Side-chain replacements in a minibinder against a nucleotidyltransferase domain protein

The target was a polymerase beta nucleotidyltransferase domain-containing protein from Gammaproteobacteria.

Target sequence: MNQKHTLNALKKLAESDASIEVVWLYGSRAKGTADADSDFDLAIAFQSLPENRASYFTEDLAFQWMEQVNVKISIVDINQIPIPLAYNIIEEGEIIMSANPLRIHSEQSRVWSLWEEYRYEYLKNRA

Starting binder sequence: MLTEDELFKKFREDSQIFFSEYRRGKGGGYQASSSEVWEAFNIFEEQFVEEYEDDIDYIIASQ

Predicted complex (target, then binder):
């Protein structure tokens, strides 16, 4: 199964879930360095605030999608990961689904601001 | 010696590689929980500080 076919199936799964606003592909699949057994690394911006979700919500979702597409999938919530990782995903990842284009811009703004703060605090705390 | 911009670019790039390798060590199809993602990041951060201690110290002293 080629990557393009798999990504189209993942896009359709995301479109069928009203709680999903944006999906990014990142990691080796987005960089073009993947092999056939590489995971599809996905980050998702969900409509609801993270604290409205059970702690295994993304684990359960990844398992459900893996059952349907028969490839290895990882899902992280873009709002529940460390800022350096979120920055890389937003700046270098590939958007494979967007139900709310305004959310793309708001996440970019949030992450840019937090990354500048992270850099500053990182050095300040080690001074 | 790395500049501040080069250090933080290296930090971001290495953190993503580390995270990918961490997940591979957990086996295919494994989904990291929120706490496991943060745990992996903390491990990476400690390793990065140790590896780049001289660069970090130099940047701080240059400010």
């Amino acid at each position: 199964m080629n990557q393009k076919h798999t990504l189209n199936a993942l896009k359709k799964l995301a479109e069928s879930d009203a709680s999903i606003e944006v999906v990014w592909l990142y990691g080796s699949r987005a960089k073009g360095t993947a092999d056939a057994d590489s995971d599809f690394d996905l980050a998702i911006a969900f409509q609801s605030l993270p604290e409205n979700r059970a702690s295994y919500f993304t684990e359960d979702l990844a398992f459900q999608w893996m059952e349907q597409v028969n490839v290895k999938i990882s899902i992280v919530d873009i709002n529940q990961i460390p800022i350096p990782l979120a920055y890389n995903i937003i700046e270098e990842g590939e958007i494979i689904m967007s139900a709310n284009p305004l959310r793309i811009h708001s996440e970019q703004s949030r992450v840019w601001s937090l990354w500048e703060e992270y850099r500053y605090e990182y050095l300040k705390n080690r001074a | 010696m790395l500049t501040e911009d080069e250090l933080f670019k290296k930090f971001r790039e290495d953190s993503q590689i580390f995270f990918s390798e961490y997940r591979r060590g957990k086996g295919g199809g494994y989904q990291a929980s929120s706490s496991e993602v943060w745990e992996a990041f903390n491990i990476f951060e400690e390793q990065f500080v140790e590896e780049y201690e001289d660069d970090i110290d130099y940047i701080i002293a240059s400010q």

Every structure and outcome here reflects a computed view of the interface, not a laboratory measurement.

The first mutant, F8Q, was compared with the starting design, which served as the parent, and its predicted binding was far worse. In the binder's first helix, F8 had nestled among target residues W115, R119, Y122 and L123. The mutant could not be placed reliably on the target, so its contacts were unknown. A polar amide was probably a poor substitute for a ring among these large, partly nonpolar neighbors.

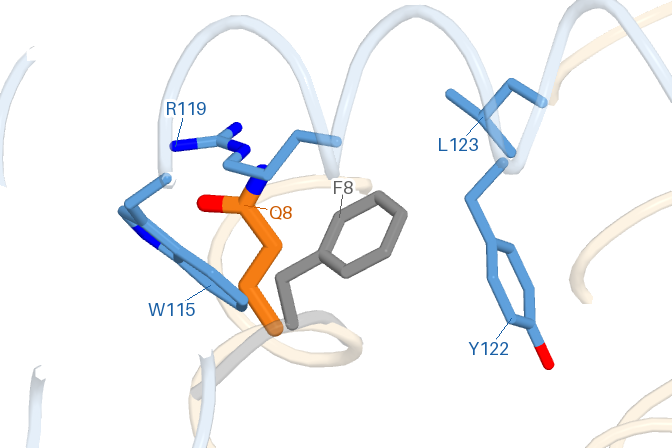
F8Q laid onto the parent's pose, with the old side chain gray, the new one orange and target residues W115, R119, Y122 and L123 blue. Only one of the repeated predictions is pictured each time, with dashes for its possible hydrogen bonds; the text counts only contacts that most of the models share.

The I60F mutant lost predicted affinity. Near the end of the second helix, I60 had rested against target R126 and A127. Phenylalanine kept both contacts and reached target L123, but the binder's I59 lost its own contact there. The larger ring may have displaced its neighbor without improving the fit.

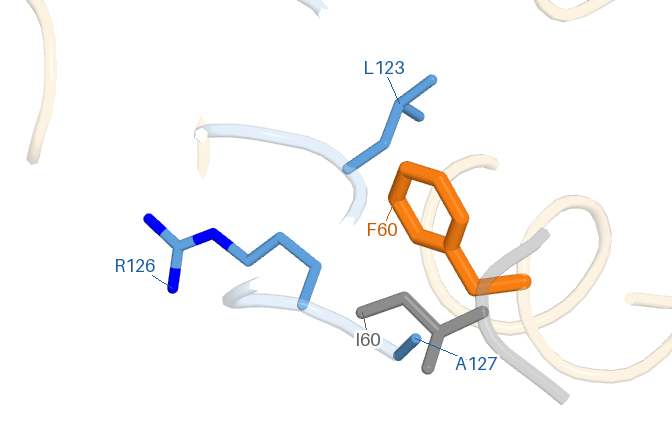
I60F beside target residues L123, R126 and A127.

As a result of Q16R, predicted affinity was neither gained nor lost. In the first helix, Q16 had hydrogen-bonded to target N88. Arginine instead formed a salt bridge with target E92, while approaching the positively charged target K31. Attraction and repulsion may have offset each other, and the parent kept Q16.

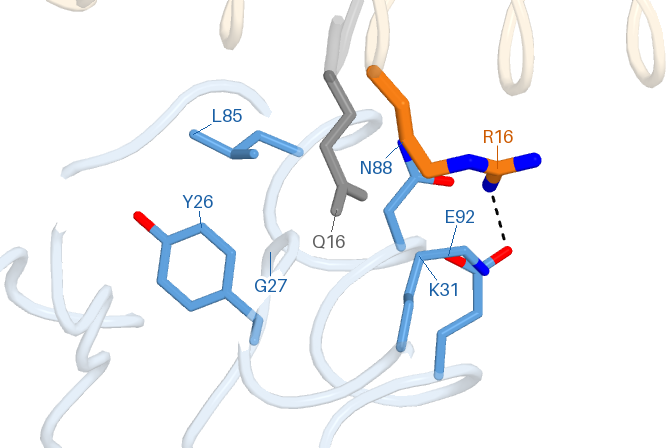
Q16R with nearby target residues, including K31, N88 and E92.

Introducing W38Y gave tighter predicted binding. In the second helix, W38 had lain against target I81 and P82 and hydrogen-bonded to the backbone of target Q80. Tyrosine packed against all of these and bonded to the backbone of target I81 instead, suggesting that the smaller ring and its hydroxyl suited this loop better. Elsewhere, binder G29 gained a backbone hydrogen bond to target D39, and binder E36 no longer lay near the like charge of target E59. This mutant became the parent.

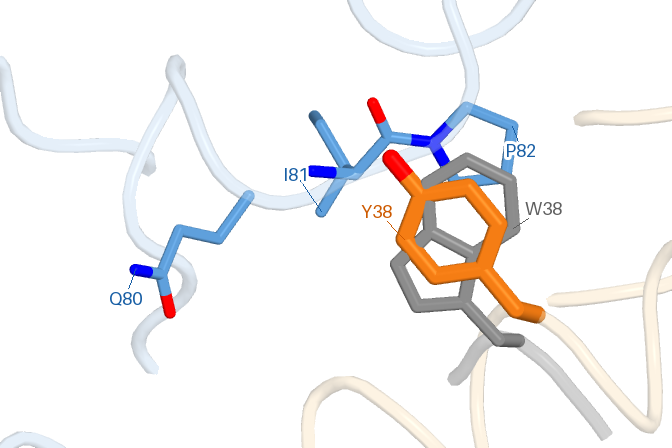
W38Y against target residues Q80, I81 and P82.

Incorporating V49T was predicted to boost affinity. In the second helix, V49 had leaned against target Y122 and R126, and threonine formed hydrogen bonds with both. Threonine is about the size of valine but exchanges a methyl group for a hydroxyl, which probably let it engage their polar groups within the same space. The replacement was carried forward.

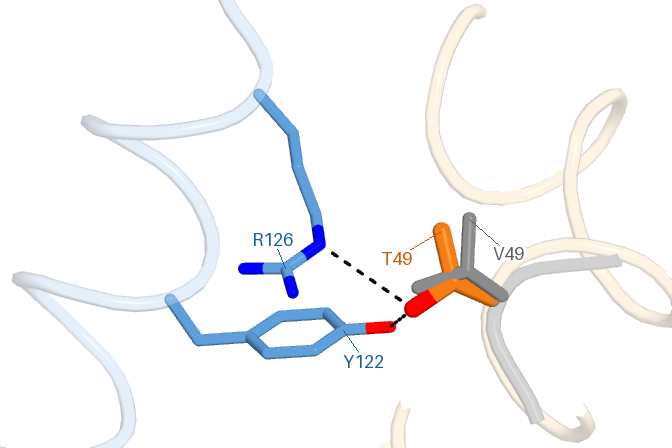
V49T next to target residues Y122 and R126.

Set against this new parent, R23L was judged equivalent in predicted binding. Late in the first helix, R23 had made a salt bridge with target D41 and hydrogen bonds with target Y26 and S74. Leucine only grazed D41 and S74. Those polar links may have contributed little, or new contacts, such as binder F19 with target L85, may have compensated. The parent kept R23.

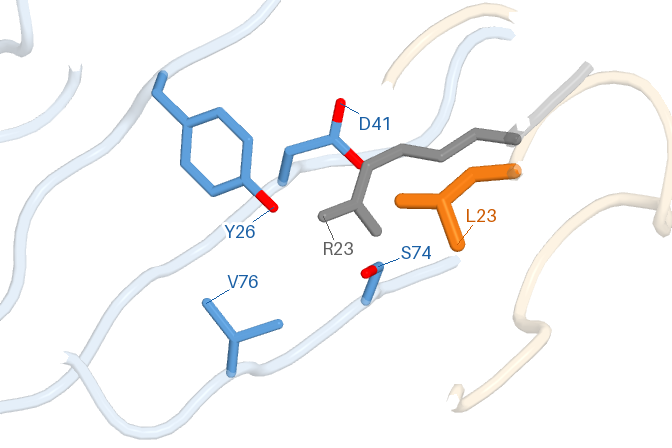
R23L among target residues Y26, D41, S74 and V76.

The R12A mutant gained predicted affinity. In the first helix, R12 had contacted target Y87, N88 and W115 and formed a salt bridge with target E92. Alanine still touched Y87 and W115, while binder K9 took over the salt bridge. The contacts did not fully explain the gain, but a small, helix-favoring residue may have fitted against the aromatic rings at less cost than a long, charged one. R12A joined W38Y and V49T in the parent.

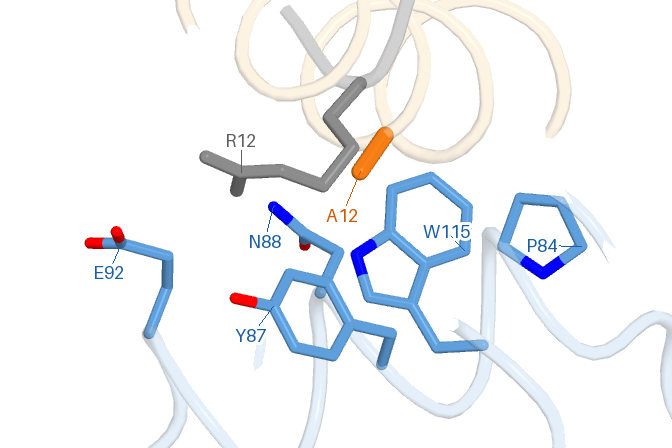
R12A with target residues P84, Y87, N88, E92 and W115.

With R23E, predicted affinity neither rose nor fell. Glutamate kept the hydrogen bond to target S74, lost arginine's links to target Y26 and D41, and placed a negative charge near target D39 and D41. Tolerance of even a charge reversal suggested that the salt bridge was worth little. The parent was retained.

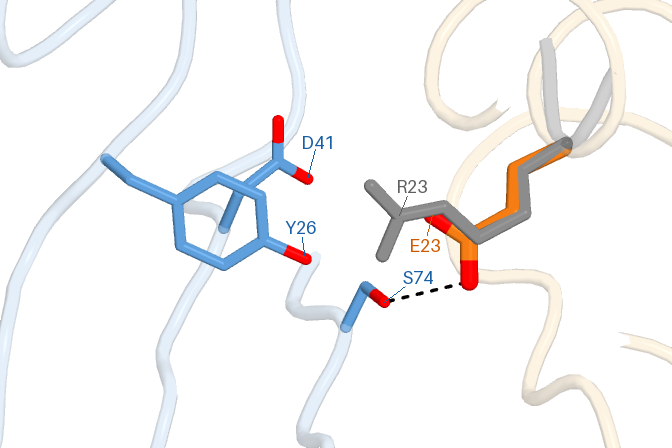
R23E near target residues Y26, D41 and S74.

When I17V was introduced, predicted binding held steady. Both isoleucine and valine at this first-helix position merely brushed target K31, so the shorter side chain probably had little to lose. The replacement was not kept.

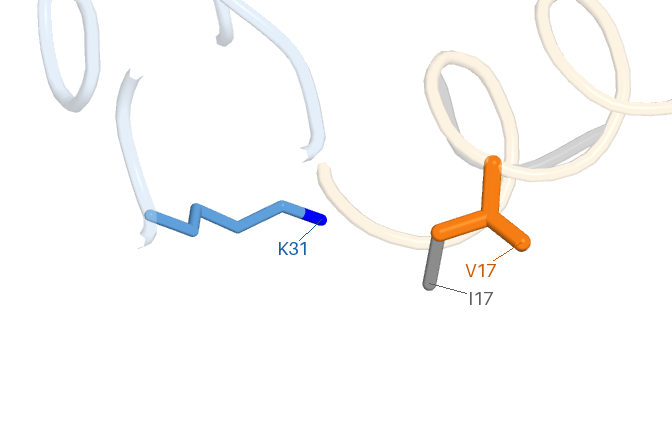
I17V and target residue K31.

Incorporating Q31S reduced the computed affinity. From the loop between the binder's helices, Q31 had lain against target E59, A62 and F63 and hydrogen-bonded to the backbone of target I73 and I75. Serine retained the E59 and I75 contacts and added target T58, but lost the others. Although binder Y30 gained packing against target F63 and M66, glutamine's longer reach seemed better suited to spanning the target's helix and strand.

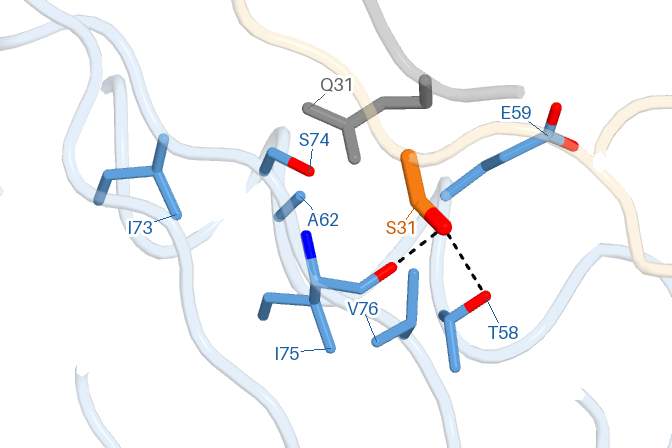
Q31S with target residues including T58, E59, A62, I73 and I75.

The Q63H mutant was judged equal to the parent in modelled binding. The binder's terminal glutamine had only skimmed target L123, and histidine found no consistent partner. This end of the chain appeared to contribute little, and Q63 stayed.

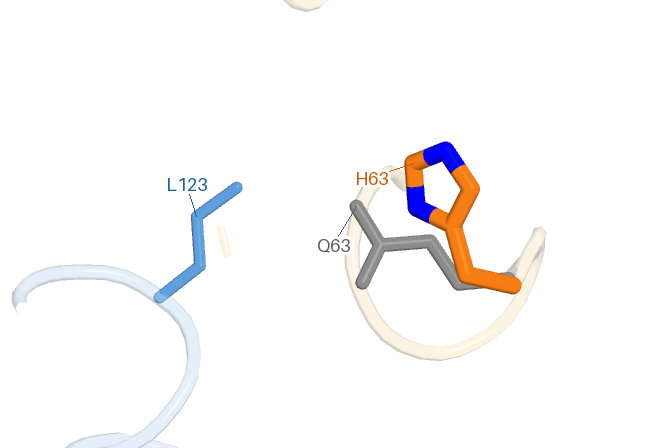
Q63H and target residue L123.

The F8W mutant kept its predicted affinity. Like phenylalanine, tryptophan sat among target W115, R119, Y122 and L123. Binder F11 gained contact with target W115, while binder E4 and D5 lost their salt bridges to target R119. Together with F8Q, this suggested that the site needed a large hydrophobic side chain but accepted either ring. The parent kept F8.

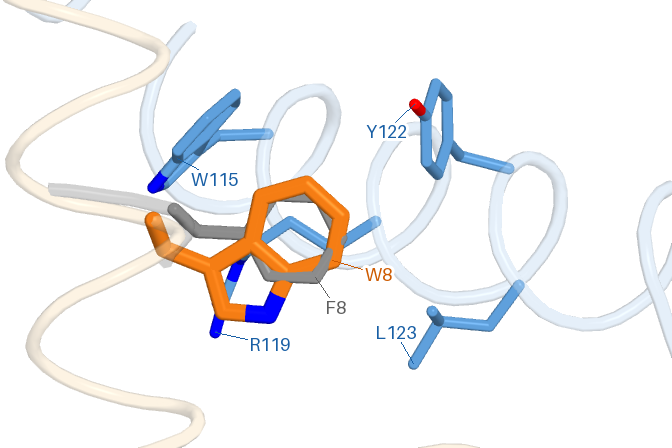
F8W among target residues W115, R119, Y122 and L123.

As a result of E4L, affinity was predicted to be neither gained nor lost. At the start of the first helix, E4 had paired with target R119 and touched target L123. Leucine gave up the salt bridge and scarcely reached L123, implying that these contacts were dispensable. The parent was unchanged.

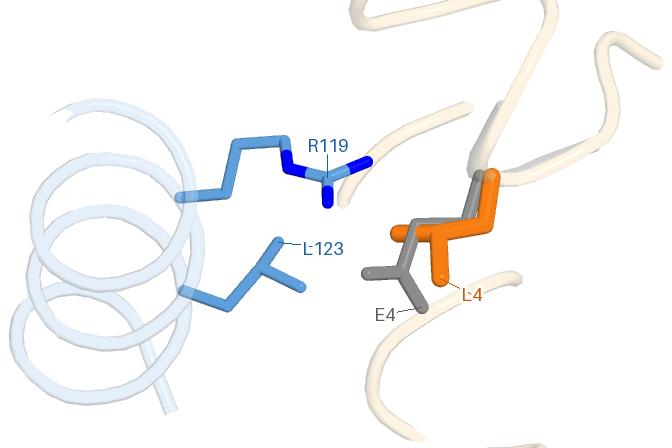
E4L beside target residues R119 and L123.

Introducing I59L left modelled binding steady. Late in the second helix, I59 had met target L123, whereas leucine made no lasting contact with the target. This packing was probably peripheral, and the replacement was not adopted.

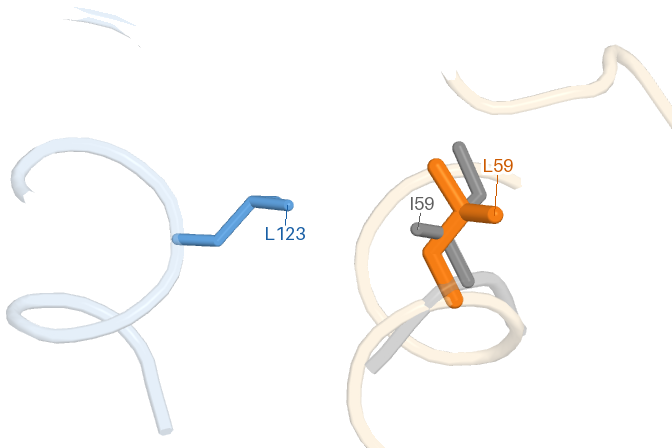
I59L and target residue L123.

Incorporating E13D did not alter predicted affinity. In the first helix, E13 had been close to the like charge of target E92. Aspartate added a hydrogen bond to target N88 but remained near E92, so any repulsion presumably persisted. The parent kept E13.

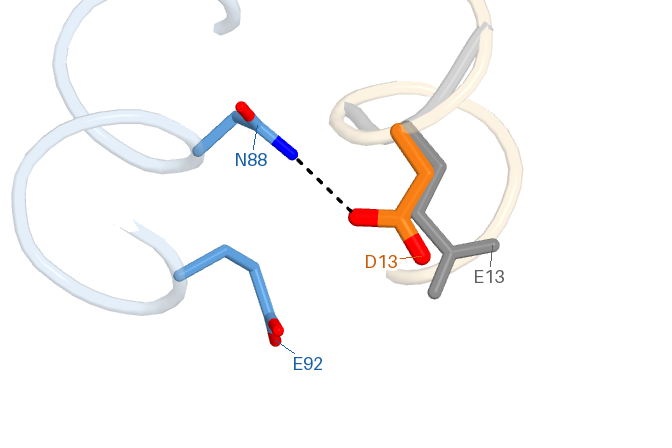
E13D near target residues N88 and E92.

Compared with the parent, G29Y was judged worse in predicted binding. In the binder's loop, G29 had made a backbone hydrogen bond to target D39. Tyrosine exchanged this for packing against target M66 and K72, and binder Q31 lost its bond to the backbone of target I73. Glycine permits backbone conformations that other residues disfavor, and the loop may have relied on that freedom.

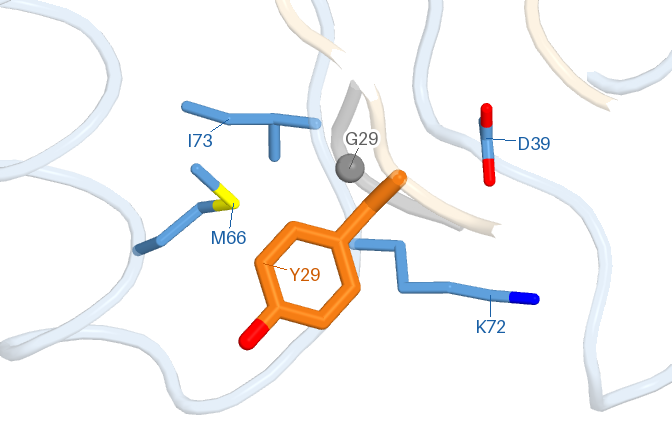
G29Y with target residues D39, M66, K72 and I73.

The F11M mutant retained its computed affinity. In the first helix, methionine covered target P84, Y118 and Y122 as phenylalanine had, although binder A12 lost contact with target Y87. A flexible hydrophobic chain apparently could stand in for the ring, but it was not carried forward.

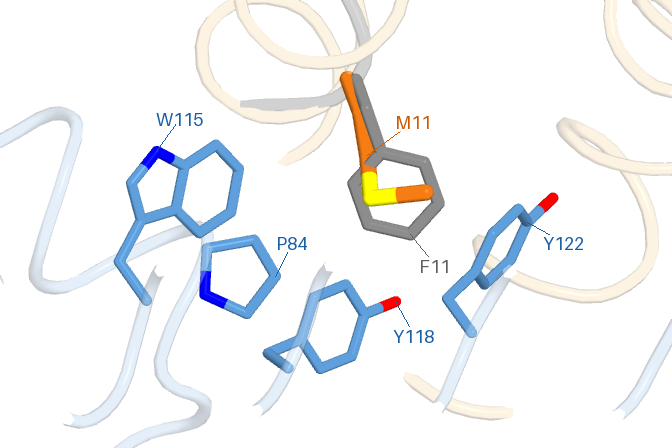
F11M among target residues P84, W115, Y118 and Y122.

R23K brought neither a gain nor a loss in predicted affinity. Lysine reproduced arginine's salt bridge with target D41 and its hydrogen bonds with target Y26 and S74, while binder S20 lost its bond to target D41. Since leucine and glutamate had also been tolerated, conservation of charge was unlikely to be the explanation. The parent kept R23.

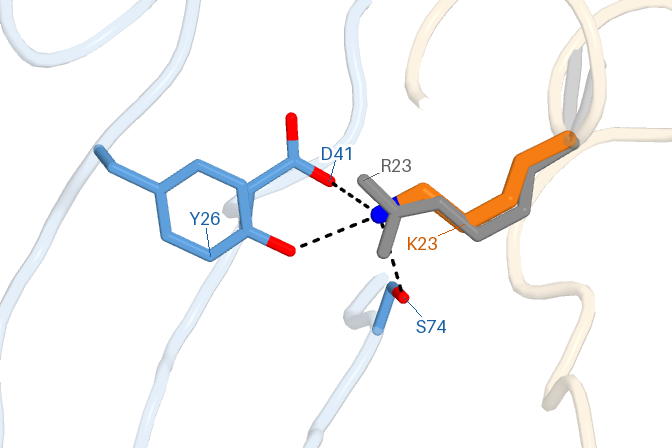
R23K beside target residues Y26, D41 and S74.

When E4Q was introduced, predicted binding stayed level. Glutamine preserved the contact with target L123, but the salt bridges from binder positions 4 and 5 to target R119 disappeared. As with E4L, these charge pairs seemed to add little, perhaps because water competed for them. The replacement was not kept.

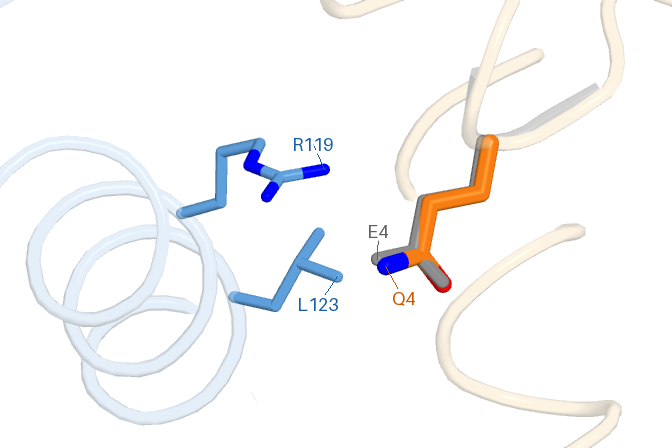
E4Q near target residues R119 and L123.

The best design in the series carried R12A/W38Y/V49T. Its predicted binding was far better than that of the starting design, and its interface was modelled with confidence.

Final binder sequence: MLTEDELFKKFAEDSQIFFSEYRRGKGGGYQASSSEVYEAFNIFEEQFTEEYEDDIDYIIASQ

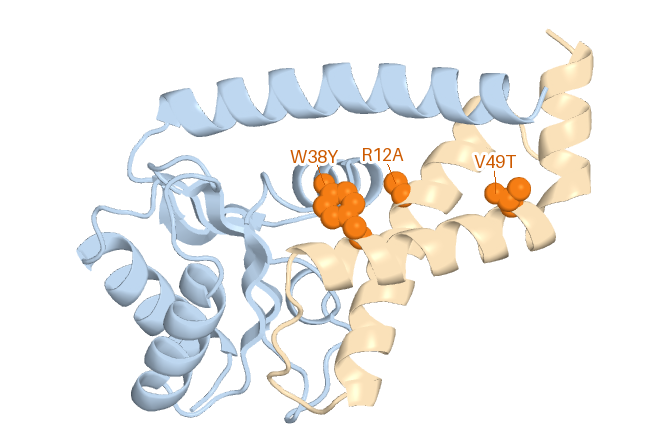
The whole final complex, with the target pale blue, the binder pale orange and the side chains changed by R12A/W38Y/V49T as orange spheres.

On the binder's first helix, the predictions favored a large hydrophobic ring at position 8, phenylalanine or tryptophan, set among target W115, R119, Y122 and L123. Position 11 accepted phenylalanine or methionine, and position 12 did better with alanine than arginine against target Y87 and W115. In the binder's loop, they favored glycine at 29 and glutamine at 31, the latter reaching the backbone of target I73 and I75. On the second helix, they preferred tyrosine at 38 against the target's Q80 to P82 loop, and a small hydroxyl-bearing threonine at 49 beside target Y122. Binder F19 and F41 also supplied hydrophobic contacts, though their importance went untested.

The changes to avoid, by these predictions, were above all a polar residue such as glutamine at binder position 8, along with a bulky ring at 29 or 60 and a short side chain at 31. Salt bridges from positions 4 and 23 could each be given up without evident cost. The modelled target appeared to reward well-fitted hydrophobic packing and well-placed hydrogen bonds more than charge pairing.